# Designing a minibinder against a polyketide cyclase from Actinomycetes

Target sequence: MVIRCERHPAASVRFAERHATSGTSPQLLFIVRASAPGLDARLEDVTNFVTGRELARFLDGLDFRGWEGTRHWVNSDRDLRIGAVYEPGGHLRLTWTLRPWRHSVQGDWTATVSTWMEAGAAKDKLAARLHQFLTADGFPVDYHETYDAFS

Starting minibinder: SEELLLKEALENVEFKREHMEGVVEEDPGKKAWAEQQIKDYYKLSMSKYKKWAKALRKLEAERRRRQ

Co-folded model of the target and the binder:
């Protein structure tokens, strides 16, 4: 699935290449690809395995009427992070940060791409699309998380 | 190095454990579920560590052949 910035359509984030681990509690793995003019970053073996927080639930919790400051989400591997800022005019800005594990063969880098969208129906549709992508048989539905590295 | 990669994997397991402690504090009835989540994540984290460690050893072997 592809998330295109409404303000700058050449900026996008792609979720793809999902597969599940084997075993009694299979976990979803996928790739995330951040693209913009001059930027093409691909992060492998990303997981939504964040106990206490589901990415789709994080997005669902973003109030279309706005909020103060930045709302944060991070996965268990801490290699994918999202910051959400409410902007005047009923829009939000998602800032996607990709950072592979230190000393992985993917390299030691950080890539950041921002995507704008309307805070109401467009955000709700994104949350639903992500939920569909992230749902797999045997996937645990996470509970709320009590930590946030950036709040 | 492989040592630093292992440190990353173990730090992520501890990050997961700390989160699950908060979940259990809010709902003690979830203790068994939370322990299983930590165990499953540990297996995933170690599997990813082993994959990347193998890839690093392959790159090191390739570099030595070119010297």
């Amino acid at each position: 699935m592809v998330i295109r910035c409404e303000r700058h359509p050449a900026a996008s984030v792609r979720f793809a290449e999902r597969h599940a681990t084997s075993g009694t509690s299979p976990q979803l793995l996928f790739i995330v690809r951040a693209s913009a003019p001059g930027l093409d970053a691909r992060l492998e073996d990303v997981t939504n395995f964040v106990t206490g927080r589901e990415l789709a639930r994080f997005l669902d919790g973003l109030d279309f009427r706005g909020w103060e400051g930045t709302r944060h989400w991070v996965n268990s591997d801490r290699d994918l992070r999202i910051g959400a800022v409410y902007e005047p005019g009923g829009h939000l800005r998602l800032t996607w940060t990709l950072r592979p594990w230190r000393h992985s063969v993917q390299g030691d880098w950080t890539a950041t791409v921002s995507t704008w969208m309307e805070a109401g129906a467009a955000k709700d549709k994104l949350a639903a699309r992500l939920h569909q992508f992230l749902t797999a048989d045997g996937f645990p539905v996470d509970y709320h998380e009590t930590y946030d590295a950036f709040s | 190095s492989e040592e630093l990669l292992l440190k990353e994997a173990l730090e992520n397991v501890e990050f997961k454990r700390e989160h699950m402690e908060g979940v259990v504090e809010e709902d003690p009835g979830k203790k068994a579920w939370a322990e299983q989540q930590i165990k499953d994540y540990y297996k995933l984290s170690m599997s990813k560590y082993k994959k990347w460690a193998k890839a690093l050893r392959k790159l090191e072997a390739e570099r030595r052949r070119r010297q």

All structures and outcomes here are computed predictions, not laboratory measurements.

## 1. Does Ala9Glu/Trp33Phe/Gln37Arg/Asp40Ile weaken predicted binding?

Yes, greatly, compared with the starting design, which is the current lead. There, binder Ala9 rests against target Trp101, Asp40 hydrogen-bonds to target Ser25, and Trp33 and Gln37 only graze the surface. The variant has no reliable pose, and no single substitution can be blamed.

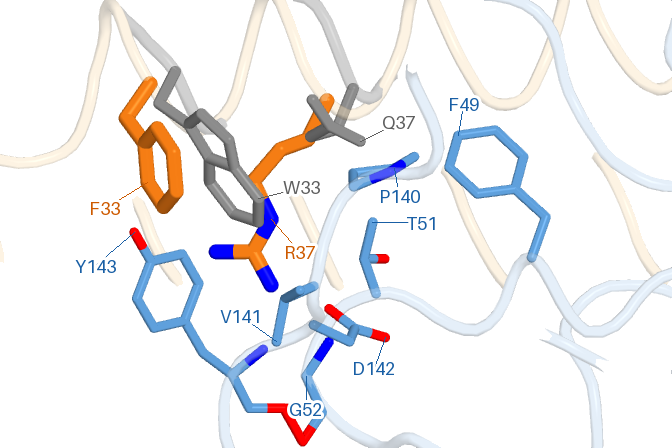
Trp33Phe and Gln37Arg overlaid on the earlier pose near target Phe49, Thr51 and Asp142, with old side chains gray, new ones orange and target residues blue. The close-ups each come from a single predicted structure, whose polar contacts are dashed; a bond that most other predictions lack is treated as absent in the text.

## 2. Gain, loss or no change from Ser45Lys?

A large predicted loss. Serine, in the binder's second helix, just brushes target Trp101, whereas lysine lies against it and forms a salt bridge with target Asp77. Meanwhile, binder Glu8 loses its bridge to target Arg102. The new contacts look favorable and do not explain so large a drop.

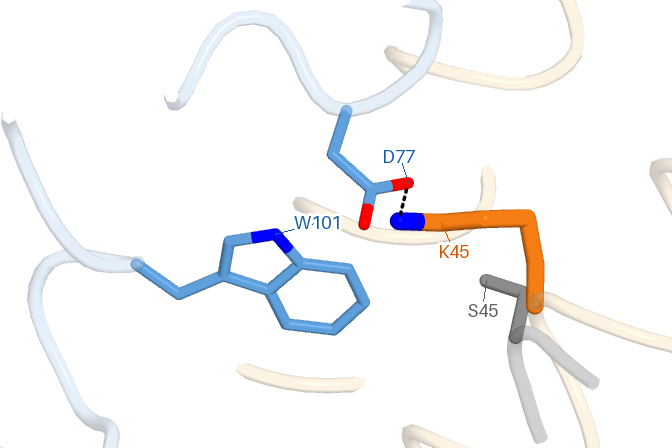
Ser45Lys beside target Asp77 and Trp101.

## 3. Is the Asn12Glu design a stronger binder than the current lead?

No, it is predicted to be weaker. Asparagine, in the binder's first helix, hydrogen-bonds to target Arg78 and the backbone of Asp77. Glutamate forms a salt bridge with Arg78 but gives up the backbone bond. A neutral amide, able to both donate and accept hydrogen bonds, probably suits these oppositely charged neighbors better.

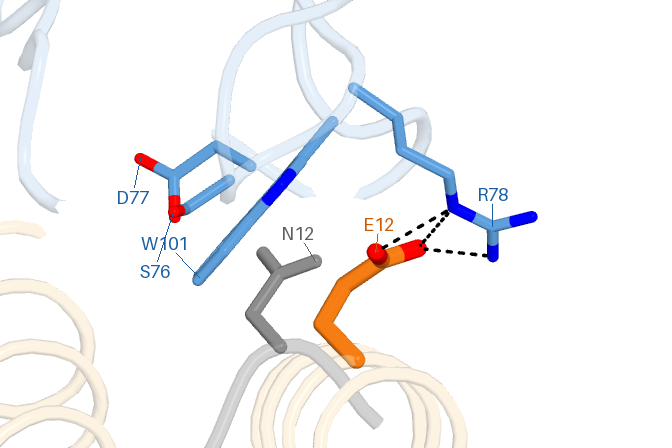
Asn12Glu with target Asp77, Arg78 and Trp101.

## 4. Would one expect Phe15Leu/Gly22Ser/Leu44Trp/Trp52Met to bind less well?

Yes, far weaker binding is expected, with no dependable pose. In the current lead, Phe15 covers target Val74, Ser76 and Arg78, Leu44 meets target Gln27, Leu29 and Thr47, and Trp52 lies along target Ser104 to Gln106. Gly22 makes no lasting contact. Several packing sites change at once, so the cause is unresolved.

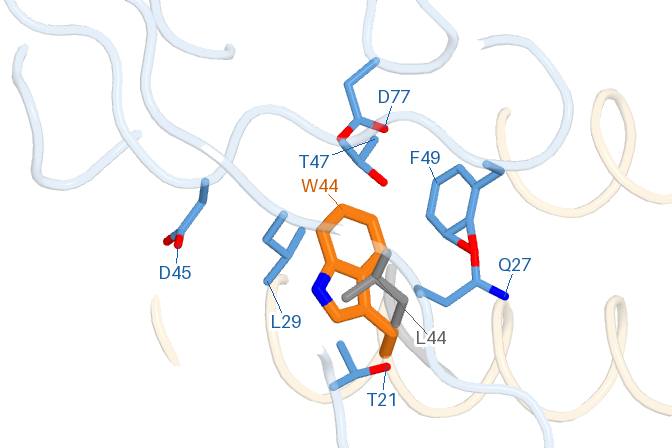
Leu44Trp near target Gln27, Leu29 and Thr47.

## 5. Would ordering Leu5Lys give me a better binder?

No, a much worse one is predicted. Leucine, near the binder's N-terminus, sits against target Trp101 and Ser104. Lysine instead touches target His103 and hydrogen-bonds to its backbone, while binder Ala55 leaves target Val105. The polar contact seems a poor trade for nonpolar cover of the tryptophan.

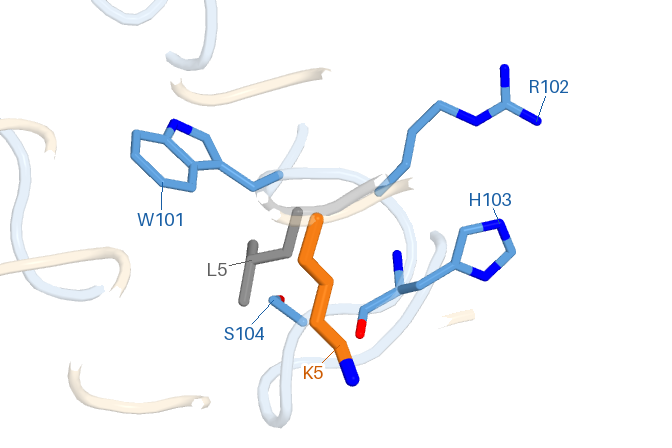
Leu5Lys along target Trp101 to Ser104.

## 6. Does Trp52Lys weaken predicted binding?

No, it strengthens it, and this design becomes the current lead. The second-helix tryptophan touches target Glu44, Ser104, Val105 and Gln106, while lysine lies against target Trp101. Its flexible, positive side chain may suit a site with an aromatic ring and acidic residues nearby, even though it touches less of the target.

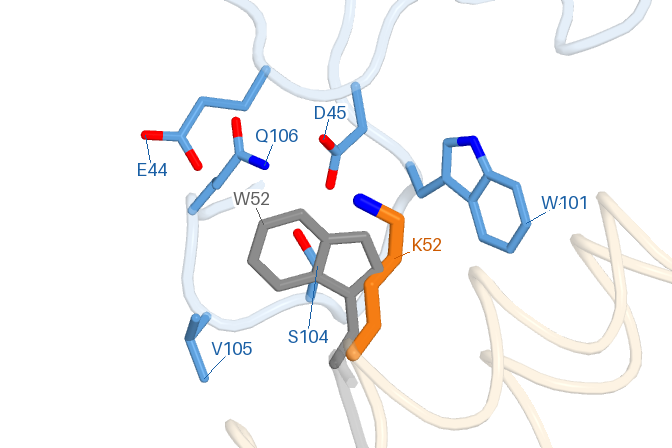
Trp52Lys near target Glu44, Asp45, Trp101 and Val105.

## 7. Gain, loss or no change from Tyr41Glu?

A large predicted loss, with no trustworthy pose. The binder's tyrosine packs against target Phe49 and hydrogen-bonds to Asp77 and the Ser76 backbone. Glutamate removes both ring and hydroxyl, and would probably be repelled by Asp77.

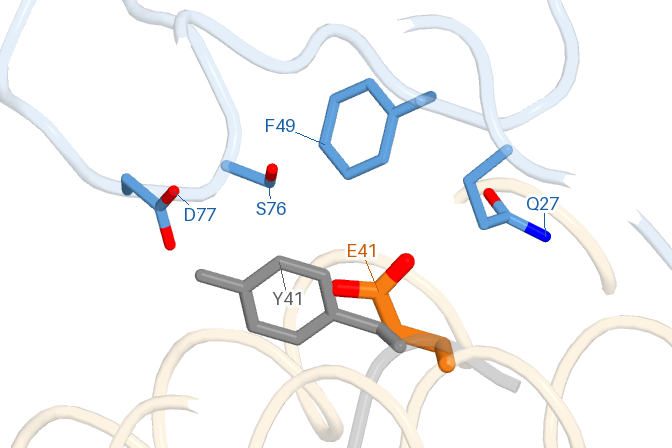
Tyr41Glu near target Phe49, Ser76 and Asp77.

## 8. Is the His19Asp design a stronger binder than the current lead?

No, the prediction is weaker binding. The first-helix histidine rests on target Thr51 and Gly52 and hydrogen-bonds to the glycine's backbone. Aspartate trades these contacts for a salt bridge with target Arg53, and binder Trp33 loses touch with target Tyr147. The charge pair apparently cannot replace the ring's fit.

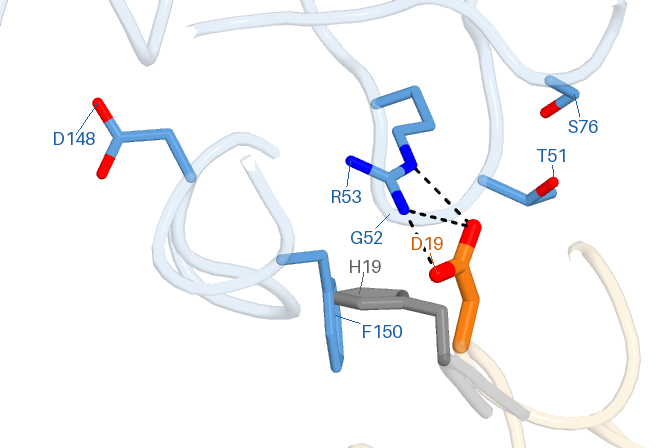
His19Asp beside target Thr51, Gly52 and Arg53.

## 9. Would one expect His19Tyr/Trp33Thr/Gln37Met/Tyr41Gln to bind less well?

Yes, much weaker binding is expected, and the pose is uncertain. Besides replacing His19 and Tyr41, this design removes Trp33, which lies against target Tyr147, and Gln37, which hydrogen-bonds to target His144. Losing Tyr41 may contribute, as design 7 suggests, but its share is unknown.

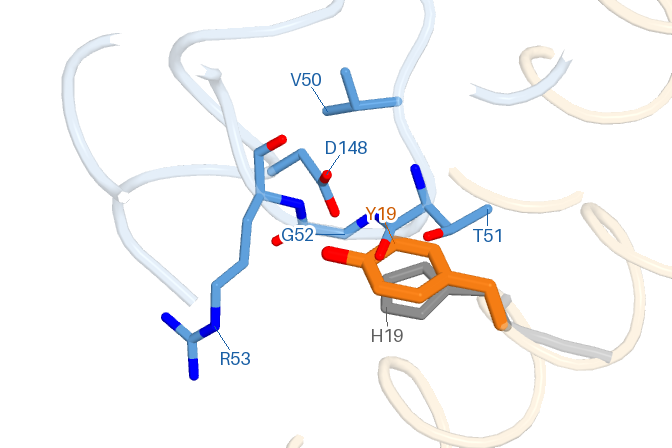
His19Tyr overlaid on the earlier pose near target Thr51, Gly52 and Arg53.

## 10. Would ordering Lys16Phe give me a better binder?

Yes, a better one is predicted, and it becomes the current lead. Lysine, on the first helix, touches only target Phe49. Phenylalanine keeps that contact and also reaches Val50 and Ser76. A ring likely covers this largely nonpolar patch better than a charged chain can.

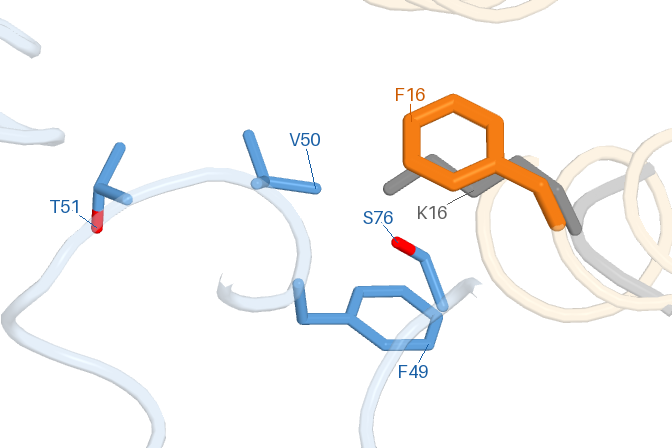
Lys16Phe with target Phe49, Val50 and Ser76.

## 11. Does Phe15Leu weaken predicted binding?

Yes, it does. The binder's phenylalanine spans target Phe49, Val74, Ser76 and Arg78, but leucine retains only Arg78. Neighboring binder Phe16 also slips off target Ser76. Nonpolar character alone seems insufficient here without the ring's breadth.

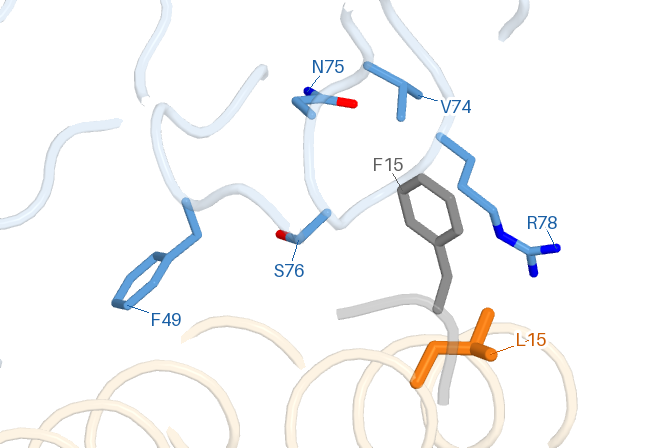
Phe15Leu near target Phe49, Val74, Ser76 and Arg78.

## 12. Gain, loss or no change from Lys52Trp?

A predicted loss. Restoring the binder's tryptophan recovers contact with target Ser104, Val105 and Gln106 but gives up lysine's contact with Trp101. This mirrors design 6, so the preference for lysine holds with either lysine or phenylalanine at binder position 16.

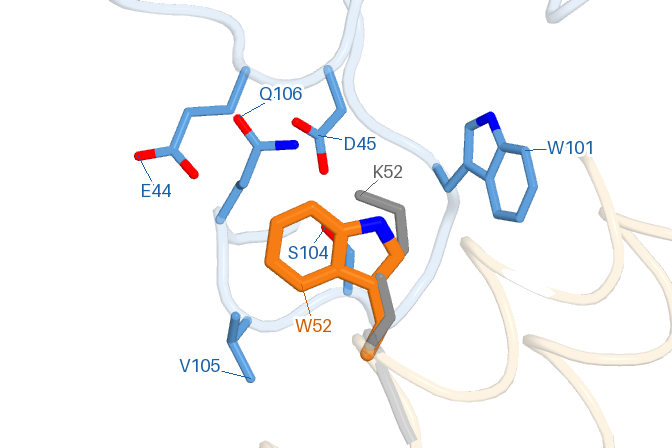
Lys52Trp near target Trp101 and Ser104 to Gln106.

## 13. Is the Glu25Lys/Lys30Leu/Leu44Lys/Leu56Met design a stronger binder than the current lead?

Yes, it is predicted to be stronger and becomes the current lead. Where Lys30 touches only target Tyr147, Leu30 also meets His144, Thr146 and Phe150. Lys44 keeps target Gln27 and exchanges Thr47 for Ser25, while Met56 adds target Ser104 to Val105. Binder position 25 has no persistent contact either way.

Binder His19 and Val23 also engage target Tyr147. Broader packing on this aromatic patch is a plausible reason for the gain, but no substitution is tested alone.

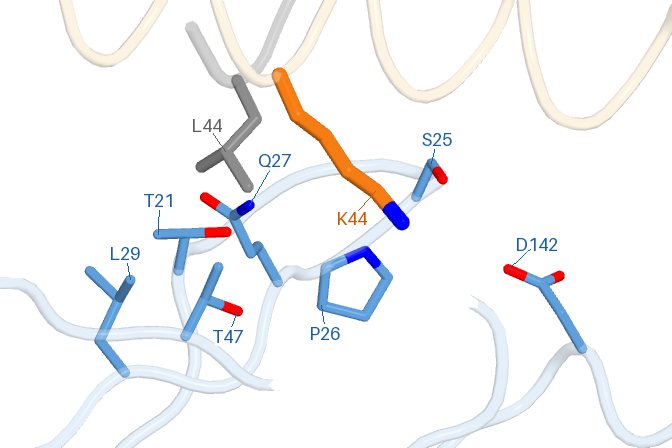
Leu44Lys near target Ser25, Gln27 and Thr47.

## 14. Would one expect Glu11Asp to bind less well?

No, comparable binding is expected, and the current lead stays. The binder's glutamate forms salt bridges with target Arg78 and Arg102, which the shorter aspartate hardly reaches. These bridges may add little, or a nearby negative charge may suffice.

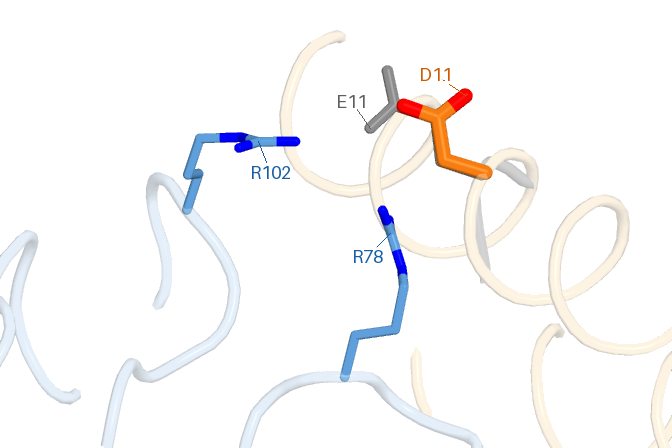
Glu11Asp with target Arg78 and Arg102.

## 15. Would ordering Leu4Thr/Leu5Arg/His19Val/Trp33Leu give me a better binder?

No, a far worse one is predicted, without a credible pose. In the current lead, Leu4 and Leu5 cover target His103, Trp101 and Ser104. His19 hydrogen-bonds to target Tyr147, and Trp33 spans target Val50, Thr51, His144 and Tyr147. Leu5Arg recalls the unfavorable Leu5Lys, but any of these substitutions could contribute.

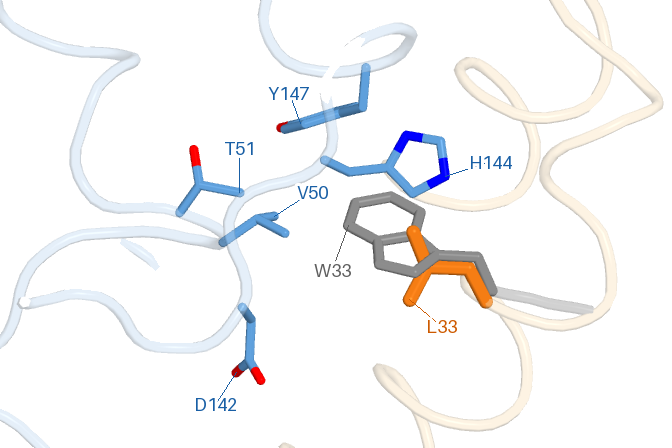
Trp33Leu overlaid on the earlier pose near target Val50, Thr51, His144 and Tyr147.

## 16. Does Leu5Asn/Glu11Phe/Phe15Arg/Leu30Arg weaken predicted binding?

Yes, severely, and no convincing pose emerges. Polar or charged residues replace the binder's Leu5, Phe15 and Leu30, which cover target Trp101, Phe49 and Phe150 respectively. Glu11 also loses its charge. Lost nonpolar packing is a likely cause, though the effects cannot be separated.

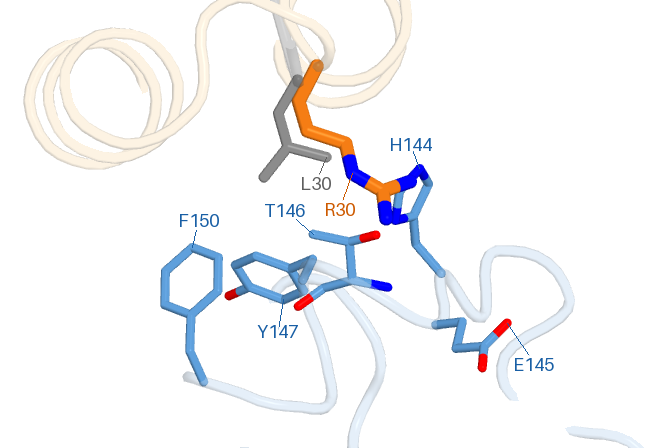
Leu30Arg overlaid on the earlier pose near target His144, Tyr147 and Phe150.

## Which design is best overall?

Design 13, carrying Lys16Phe/Glu25Lys/Lys30Leu/Leu44Lys/Trp52Lys/Leu56Met, has a confidently modelled interface and is predicted to bind far better than the starting design.

Final sequence: SEELLLKEALENVEFFREHMEGVVKEDPGLKAWAEQQIKDYYKKSMSKYKKKAKAMRKLEAERRRRQ

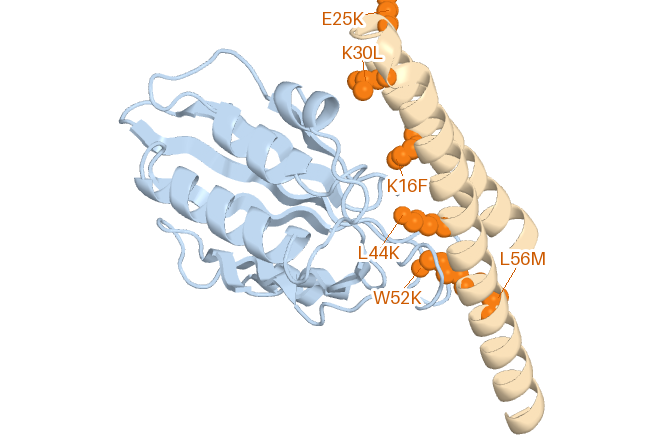
The final complex, with the target pale blue, the binder pale orange and the substituted side chains as orange spheres.

## What does this target want from a binder?

The predictions favor aromatic rings at binder positions 15 and 16, over target Phe49, Val50 and Val74. Beside target Ser76 to Arg78, they favor the neutral hydrogen-bonding side chains of Asn12 and Tyr41. Target Trp101 is best served by nonpolar Leu5 and by Lys52, which in the final model also pairs with target Asp45.

Binder His19, Val23, Leu30 and Trp33 cover the patch around target Tyr147, although only His19 is tested alone. Binder position 11 accepts either acidic residue.

The predictions argue against acids at binder positions 12, 19 and 41, lysine at 5 or 45, leucine at 15 and tryptophan at 52. A new salt bridge is not enough in itself: Ser45Lys, Asn12Glu and His19Asp each form one, yet each weakens predicted binding.